Greasy Patches and Strand Edges: Redesigning a Nanobody Interface

How does a small protein hold on to a surface that is mostly greasy but still has polar backbone to satisfy? The site here mixes aliphatic side chains with a tyrosine and a tryptophan, exposes backbone along a strand, and offers little charge. A binder must cover the oily parts without stranding polar groups against them. The target is a putative restriction endonuclease domain-containing protein from Myxococcota, and the sequence shown may be just one domain of it. The binder is a nanobody, which meets its target mainly through three loops, CDR1, CDR2 and CDR3. All structures and outcomes below are computed estimates, not measurements, and would need experiments to confirm them.

Target sequence: MRKAAVYAAAGIPEYWIVNLHDDVVEVSRAPQREARAYTETRVARRGERLELVALPGTSAAVDDLLPED
Starting nanobody: QVQLVESGGGSVQAGGSLRLSCAASGSTGTILTMGWFRQAPGKEREGVAALFPALGLTYYANSVKGRFTVSLDNAKNTVYLQMNSLKPEDTALYYCAALAAVIIIGIDPSGWDYWGQGTQVTVSA

Structure prediction before any mutation:
Amino acid sequence: MRKAAVYAAAGIPEYWIVNLHDDVVEVSRAPQREARAYTETRVARRGERLELVALPGTSAAVDDLLPED
Amino acid sequence: QVQLVESGGGSVQAGGSLRLSCAASGSTGTILTMGWFRQAPGKEREGVAALFPALGLTYYANSVKGRFTVSLDNAKNTVYLQMNSLKPEDTALYYCAALAAVIIIGIDPSGWDYWGQGTQVTVSA
């Protein structure tokens, strides 16, 4: 993905895509600058919480990031 | 398509205050991250502040912490940057930027989707 390569090359610790088609949050972590890619990926669903790598101790509920049905 | 329009720039003396506005229009329902950036002549564009409404978080560059405050008026789809205790070093073209469907934590200018045309802030000694 073009955005993932840009973010990883800049060393951004994590980025999230709110995927409204699949009703999930796609999380990318562990950037590799040279590869321009993230090595850790995960899909988070309604009912889950995501902790922020950039702000330890802070979390977000996936339900808050997705629009209500 | 999202359009961002900045306003509120101007000239002030050091120690003064200005409030910048960024009005968002168009398909704004997918915007999850908004930020303020600035670029002084001869320098690289740098991040000033970011707002993550769904997370209830704000982030500031160290150089503006304690002096600048970012806030959101949901009803107007408008983000504000209150700039207090202005210094000549704050002189720059200030840009509003936004990300659709993506959340990043920080103020790195890389990979942002939408940008305004900028509003000039000039701080004289």

Residues are numbered sequentially along each chain as shown, not by an antibody scheme. In the starting model, CDR3 does most of the work. The backbones of binder A101 and I103 hydrogen-bond with the backbones of target V18 and W16, and binder D113 forms a salt bridge with target K3. Binder L32 in CDR1 and L55 and L57 in CDR2 add hydrophobic contacts. Each round changes the current lead, and only an improvement replaces it.

1. Problem: Position 105 lies in CDR3. What happens when its oily isoleucine becomes a positively charged lysine, I105->K?
Solution: The mutation is predicted to be strongly damaging, so the start remains the current lead. I105 packs against target L52, A54 and L55. With K105 the model finds no placement it can trust, so no new contacts can be read. A likely reason is that lysine's charge is poorly served among aliphatic neighbors.

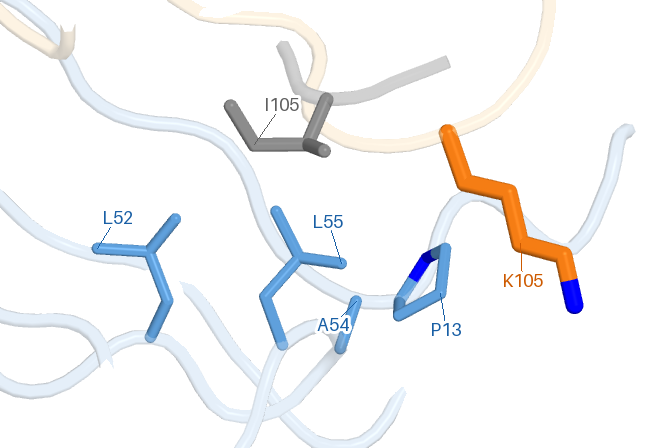
Close-up of I105->K, with the old side chain gray, the new one orange and target residues P13, L52, A54 and L55 blue. In every panel, a dashed line is a polar contact in that particular model; the text goes by what most predictions agree on, which may be fewer bonds.

2. Problem: Two neighbors in CDR3 change together, A101->I + V102->D. One side chain grows; the other gains a negative charge. Does the pair help?
Solution: It is computed to be unfavorable, and neither mutation is kept. Before the change, A101 shares a backbone hydrogen bond with target V18, and V102 packs on target Y7. Afterward the pose is too uncertain to say what either residue touches. Placing aspartate's charge where valine met a tyrosine may be costly, but the pair cannot be separated.

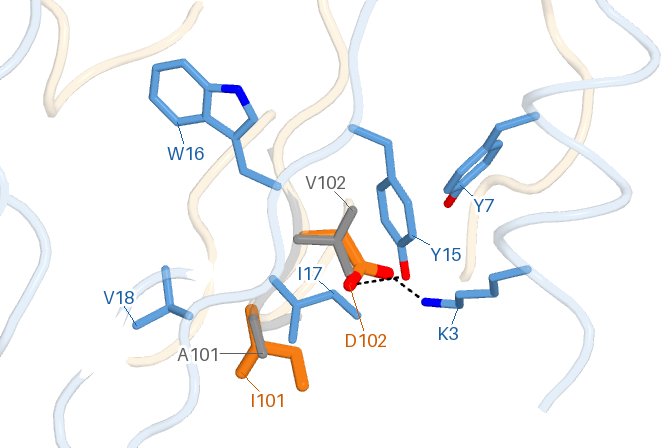
Close-up of A101->I and V102->D, with target residues K3, Y7, Y15, W16, I17 and V18.

3. Problem: Aspartate and asparagine are nearly the same size, but only aspartate is charged. Does the charge matter at CDR3 position 108, in D108->N?
Solution: The mutation is predicted to be tolerated, with essentially no change, and the lead stays as it was. Both D108 and N108 pack against target I12, while binder V102 gains a contact with target K3. The charge probably contributes little here, since the contact with I12 persists without it.

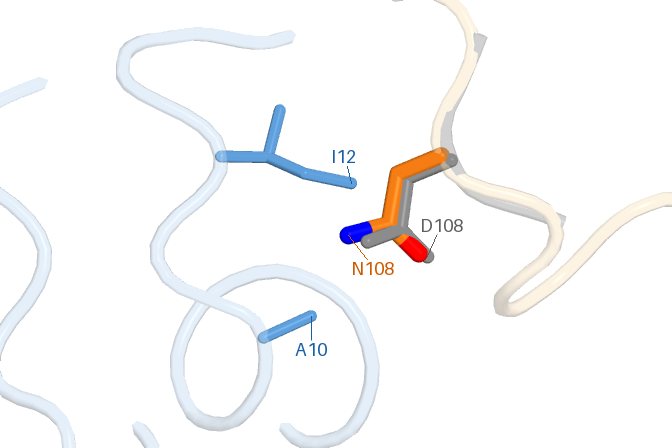
Close-up of D108->N, with target residues A10 and I12.

4. Problem: Can a longer, acidic side chain find something to do at CDR3 position 100, in A100->E?
Solution: Neutral is the computed verdict, and the lead is unchanged. A100 only grazes target K3, and so does E100. Opposite charges could attract, yet no salt bridge appears in the model, which fits the flat result.

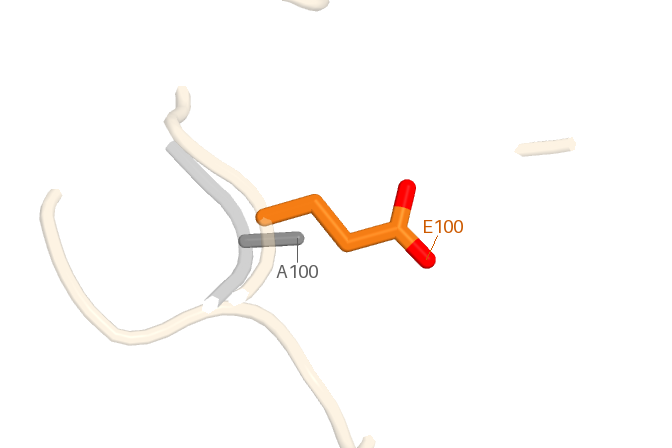
Close-up of A100->E, where no target residue is close enough to be drawn.

5. Problem: Position 103 sits in the middle of CDR3. What follows if isoleucine gives way to small, polar serine, I103->S?
Solution: This is predicted to be damaging, and I103 stays. That isoleucine packs on target W16 and also shares a backbone-to-backbone hydrogen bond with it. With S103 the model no longer settles on a reliable pose. Serine offers much less hydrophobic surface to the tryptophan, which probably explains the loss.

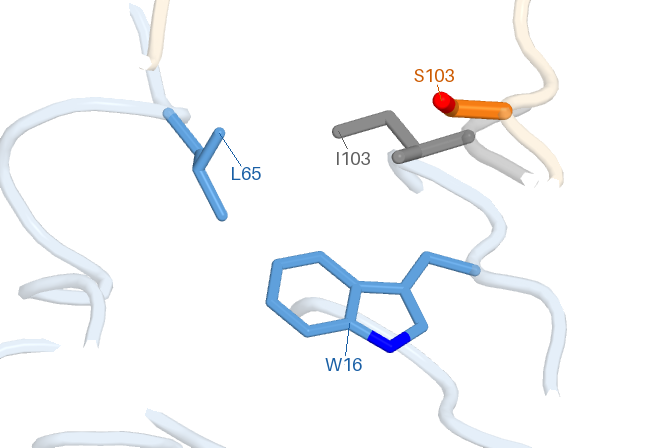
Close-up of I103->S, with target residues W16 and L65.

6. Problem: Glycine has no side chain at all. What does a leucine do in its place near the end of CDR3, in G111->L?
Solution: The mutation is computed to be strongly favorable, and L111 enters the current lead. G111 offers only a backbone hydrogen bond to target Y7; L111 packs on Y7 instead. The whole pose shifts. Binder L32 moves from target V18 to L65, and binder L55 gains W16 and L52, while V102 loses Y7 and I105 loses A54. The new hydrophobic surface at 111 is a reasonable explanation, though the shift may contribute too.

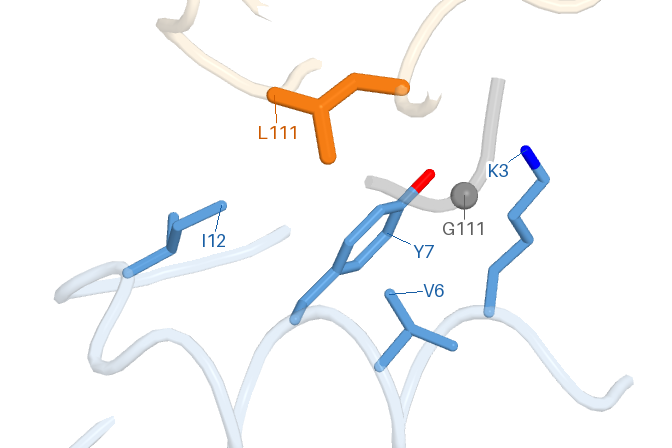
Close-up of G111->L, with target residues K3, V6, Y7 and I12.

7. Problem: Position 101 in CDR3 holds a small alanine. Is there room to gain from a larger aliphatic side chain, A101->L?
Solution: There is, according to the prediction: the mutation is advantageous, and L101 is carried forward. The backbone hydrogen bond with target V18 is kept, and the longer side chain now packs on target V18 and L20. Added hydrophobic contact at no cost to the backbone bond is the likely reason.

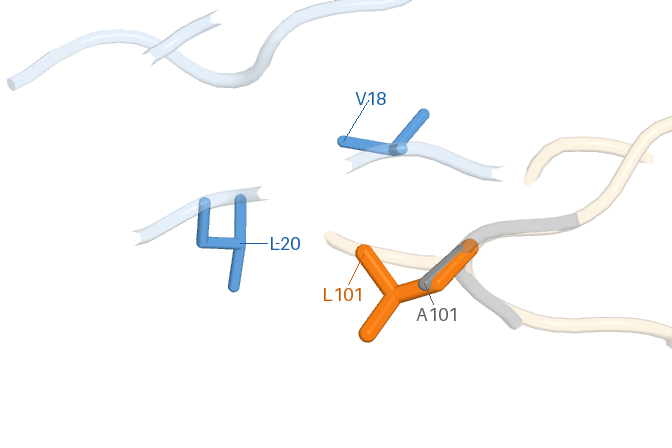
Close-up of A101->L, with target residues V18 and L20.

8. Problem: Four mutations arrive together across three loops: L32->R in CDR1, L55->I in CDR2, and L101->N + I104->V in CDR3. What is their combined effect?
Solution: Together they are predicted to be damaging, and all four are dropped. R32 packs on target V18 and its side chain hydrogen-bonds to the backbone of L65. I55, however, keeps only L52 of the five target residues L55 touched (W16, L52, T58, S59 and A60). N101 keeps its backbone bond but loses its packing on V18 and L20, and V104 still meets Y7 and I12. Lost hydrophobic contact at 55 and 101 may be to blame, but the set does not show which change matters.

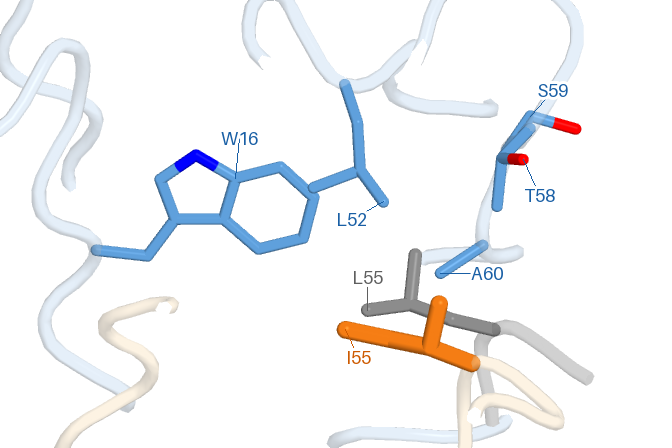
Close-up of L55->I, with target residues W16, L52, T58, S59 and A60.

9. Problem: Now two leucines become more polar, L32->R in CDR1 and L57->T in CDR2. Can the site accept both?
Solution: The pair is computed to be unfavorable, and the lead keeps both leucines. R32 again packs on target V18 and hydrogen-bonds to the backbone of L65. L57 packs on target L55 and T58, whereas T57 only brushes T58. Threonine's smaller, more polar side chain may cover the site less well, though this pair does not isolate it.

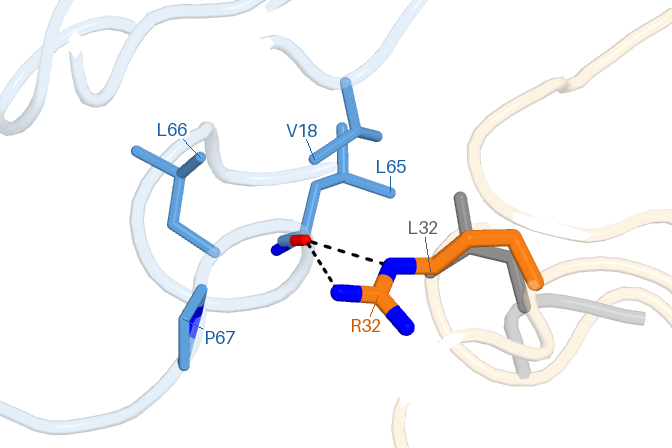
Close-up of L32->R, with target residues V18, L65, L66 and P67.

10. Problem: What if bulk is added in several places at once, with G29->M + L32->F in CDR1 and L101->M + I103->F in CDR3?
Solution: The combination is predicted to be strongly damaging, and none of it is kept. M29 and F32 have no steady target contact, so L32's packing on target L65 is gone. M101 preserves every contact of L101. F103 keeps its backbone bond and packing with W16 but exchanges L65 for L52. The pose shifts, and binder L55 loses W16 and S59. Extra size may disturb the fit, but no single mutation can be blamed.

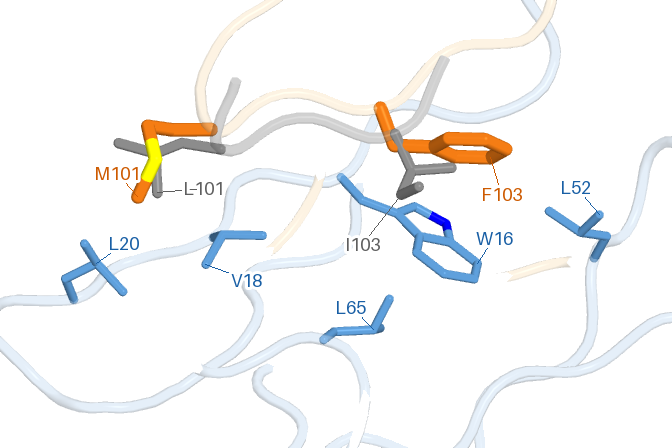
Close-up of L101->M and I103->F, with target residues W16, V18, L20, L52 and L65.

11. Problem: Another group of four: L32->R in CDR1, with I104->V, I105->L and S110->A in CDR3. Three of these are modest changes of shape or polarity, and one brings in a charge. How do they fare together?
Solution: As a group they are computed to be favorable, and all four join the current lead. R32 keeps L32's packing on target L65 and adds a side-chain hydrogen bond to that residue's backbone. V104 packs on Y7 and Y15 rather than Y7 and I12, L105 stays on L52, and A110 just reaches V6. Arginine's mix of hydrophobic length and polar tip may suit its spot, but the credit belongs to the group.

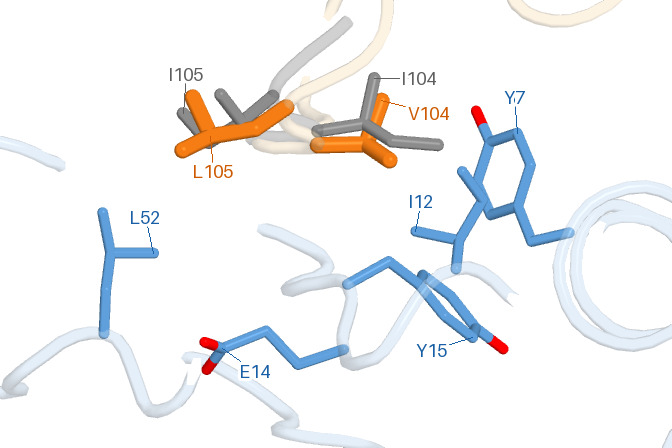
Close-up of I104->V and I105->L, with target residues Y7, I12, E14, Y15 and L52.

12. Problem: Can residues with no steady contact still matter? F52->L in CDR2 and G106->S in CDR3 put this to the test.
Solution: The pair is predicted to be advantageous, and both mutations are carried forward. Position 52 touches nothing on the target before or after, and S106 only grazes target I12. Elsewhere R32 trades packing on L65 for V18, while V102 loses K3 and L105 loses L52. These contacts do not explain the gain.

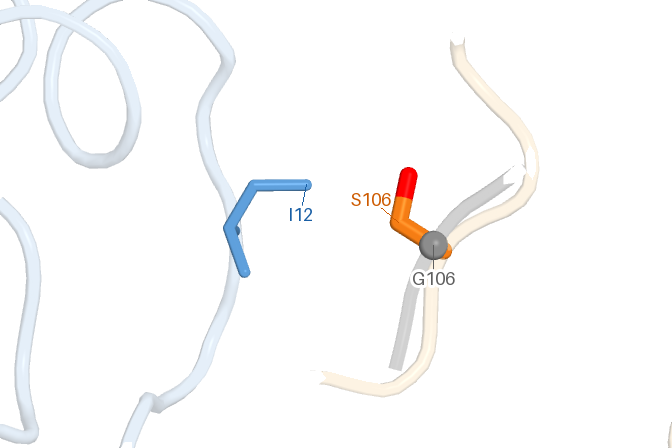
Close-up of G106->S, with target residue I12.

13. Problem: L57->Q in CDR2 adds polarity, and L101->M in CDR3 swaps one flexible hydrophobic side chain for another. Is the pair an improvement?
Solution: No; it is computed to be unfavorable, and both leucines stay. Q57 still packs on target L55 and T58 and even gains a hydrogen bond to T58. M101 keeps all of L101's contacts. Binder A54 loses target L65, a small change. The contacts offer no clear reason, though glutamine's polarity may carry a cost they do not show.

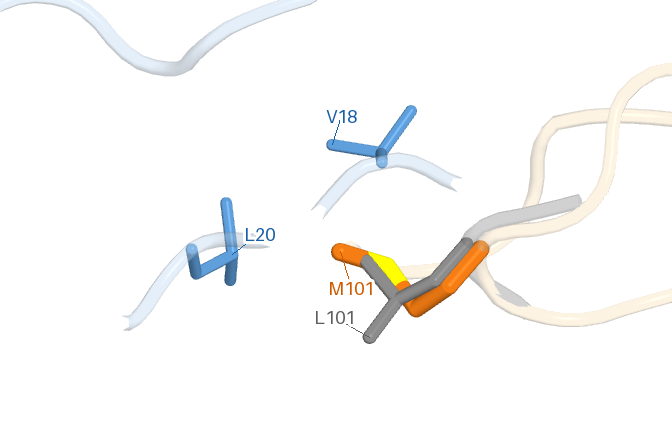
Close-up of L101->M, with target residues V18 and L20.

14. Problem: A single mutation in CDR2, L55->R, asks whether a long charged side chain can replace a leucine.
Solution: It is predicted to be damaging, and L55 remains. The leucine packs on target W16, L52, T58, S59 and A60. R55 hydrogen-bonds to the backbone of S59 and packs on A60, but loses the rest. One polar bond probably does not repay that lost hydrophobic contact.

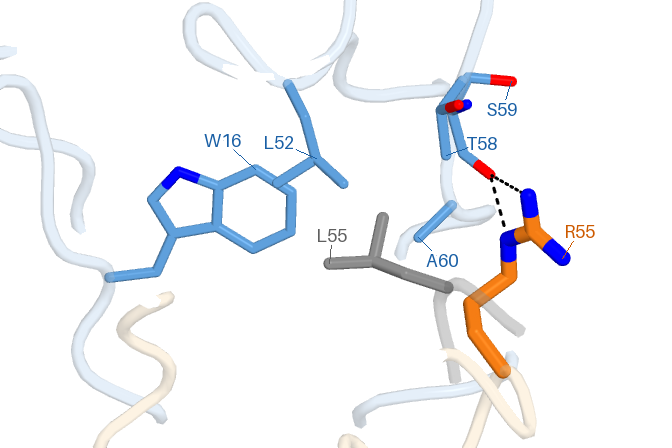
Close-up of L55->R, with target residues W16, L52, T58, S59 and A60.

15. Problem: In CDR1, R32->K keeps the positive charge; in CDR3, L101->E introduces a negative one. What does the model make of them?
Solution: The two are computed to be strongly unfavorable, and the lead is unchanged. K32 retains both of R32's contacts, packing on target V18 and hydrogen-bonding to the backbone of L65. E101 keeps its backbone bond with V18 but no longer packs on V18 or L20. A charge beside those aliphatic residues is the likelier problem, although the two mutations were not separated.

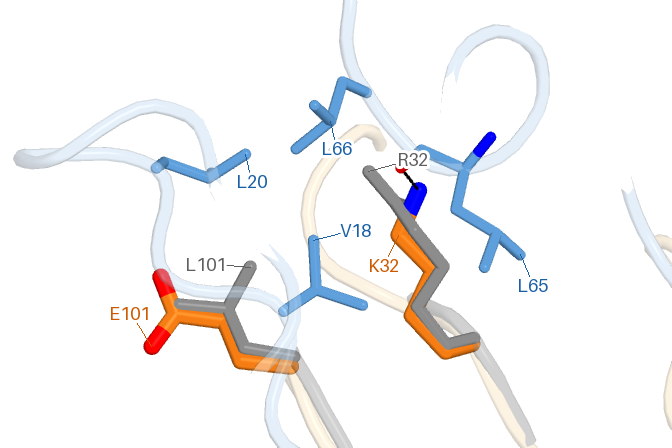
Close-up of R32->K and L101->E, with target residues V18, L20, L65 and L66.

16. Problem: Position 111 in CDR3 now holds leucine. Would a larger, aromatic side chain with a hydroxyl do better, L111->Y?
Solution: The mutation is predicted to be strongly damaging, and L111 stays. Y111 keeps the backbone hydrogen bond to target Y7 and packs on V6 as well as Y7 and I12, so its own contacts increase. Binder V102 loses target I17 but gains K3. The contacts do not account for the result; tyrosine's size may strain the fit in a way they do not reveal.

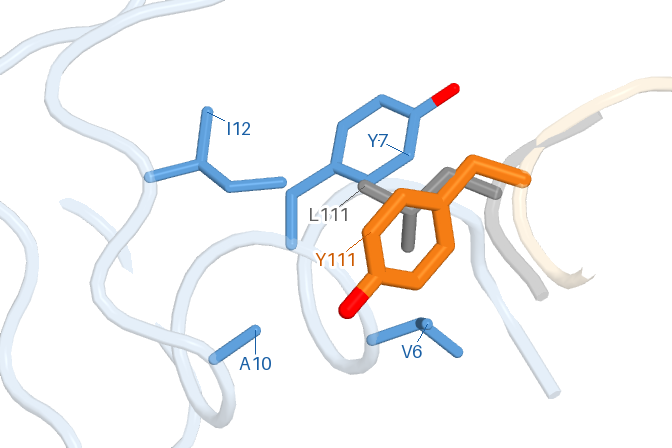
Close-up of L111->Y, with target residues V6, Y7, A10 and I12.

The best design overall is therefore the lead set in round 12. It carries L32->R, F52->L, A101->L, I104->V, I105->L, G106->S, S110->A and G111->L, and is predicted to be strongly advantageous over the start, with a confidently modeled interface.

Final nanobody: QVQLVESGGGSVQAGGSLRLSCAASGSTGTIRTMGWFRQAPGKEREGVAALLPALGLTYYANSVKGRFTVSLDNAKNTVYLQMNSLKPEDTALYYCAALALVIVLSIDPALWDYWGQGTQVTVSA

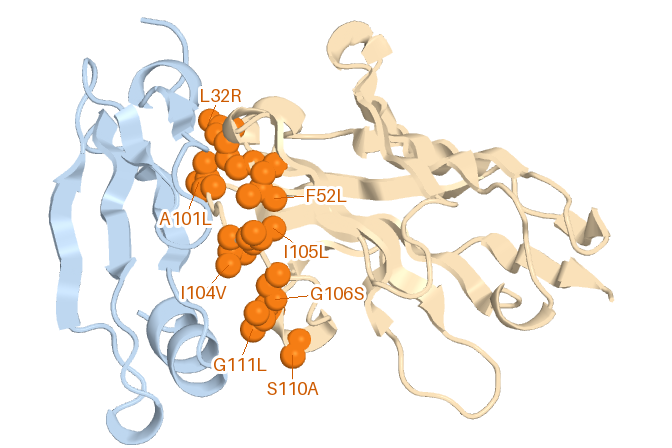
The whole final complex, with the target pale blue, the binder pale orange and the side chains that differ from the start shown as orange spheres.

What does this target want from a binder? The predictions favor a hydrophobic CDR3 whose backbone also bonds to the target strand at W16 and V18. Position 111 wants leucine: glycine leaves contact unused, and tyrosine is predicted to be much worse. Position 101 favors leucine over alanine; asparagine and glutamate lose its packing, and methionine keeps it, but all three appeared only in unfavorable combinations. Position 103 favors isoleucine over serine, while phenylalanine was tried only within a damaging set. At 105, lysine is the thing to avoid; isoleucine and leucine both appear in leads.

In CDR2, leucine at 55 serves better than arginine. Leucine at 57 also looks worth keeping, though threonine and glutamine were never tested alone. Arginine at 32 in CDR1 can pack and reach the backbone of target L65, but it appeared in both favorable and unfavorable sets, so its own value is unsettled. Positions 100 and 108 appear permissive. The salt bridge from binder D113 to target K3 persists in the final model, but position 113 was never varied.

The broad lesson is to cover the greasy surface with aliphatic side chains of fitting size, keep the backbone bonds, and avoid placing charge where leucine or isoleucine already packs. Contact counting has limits, too: the gain in round 12 and the loss in round 16 are not explained by the contacts seen.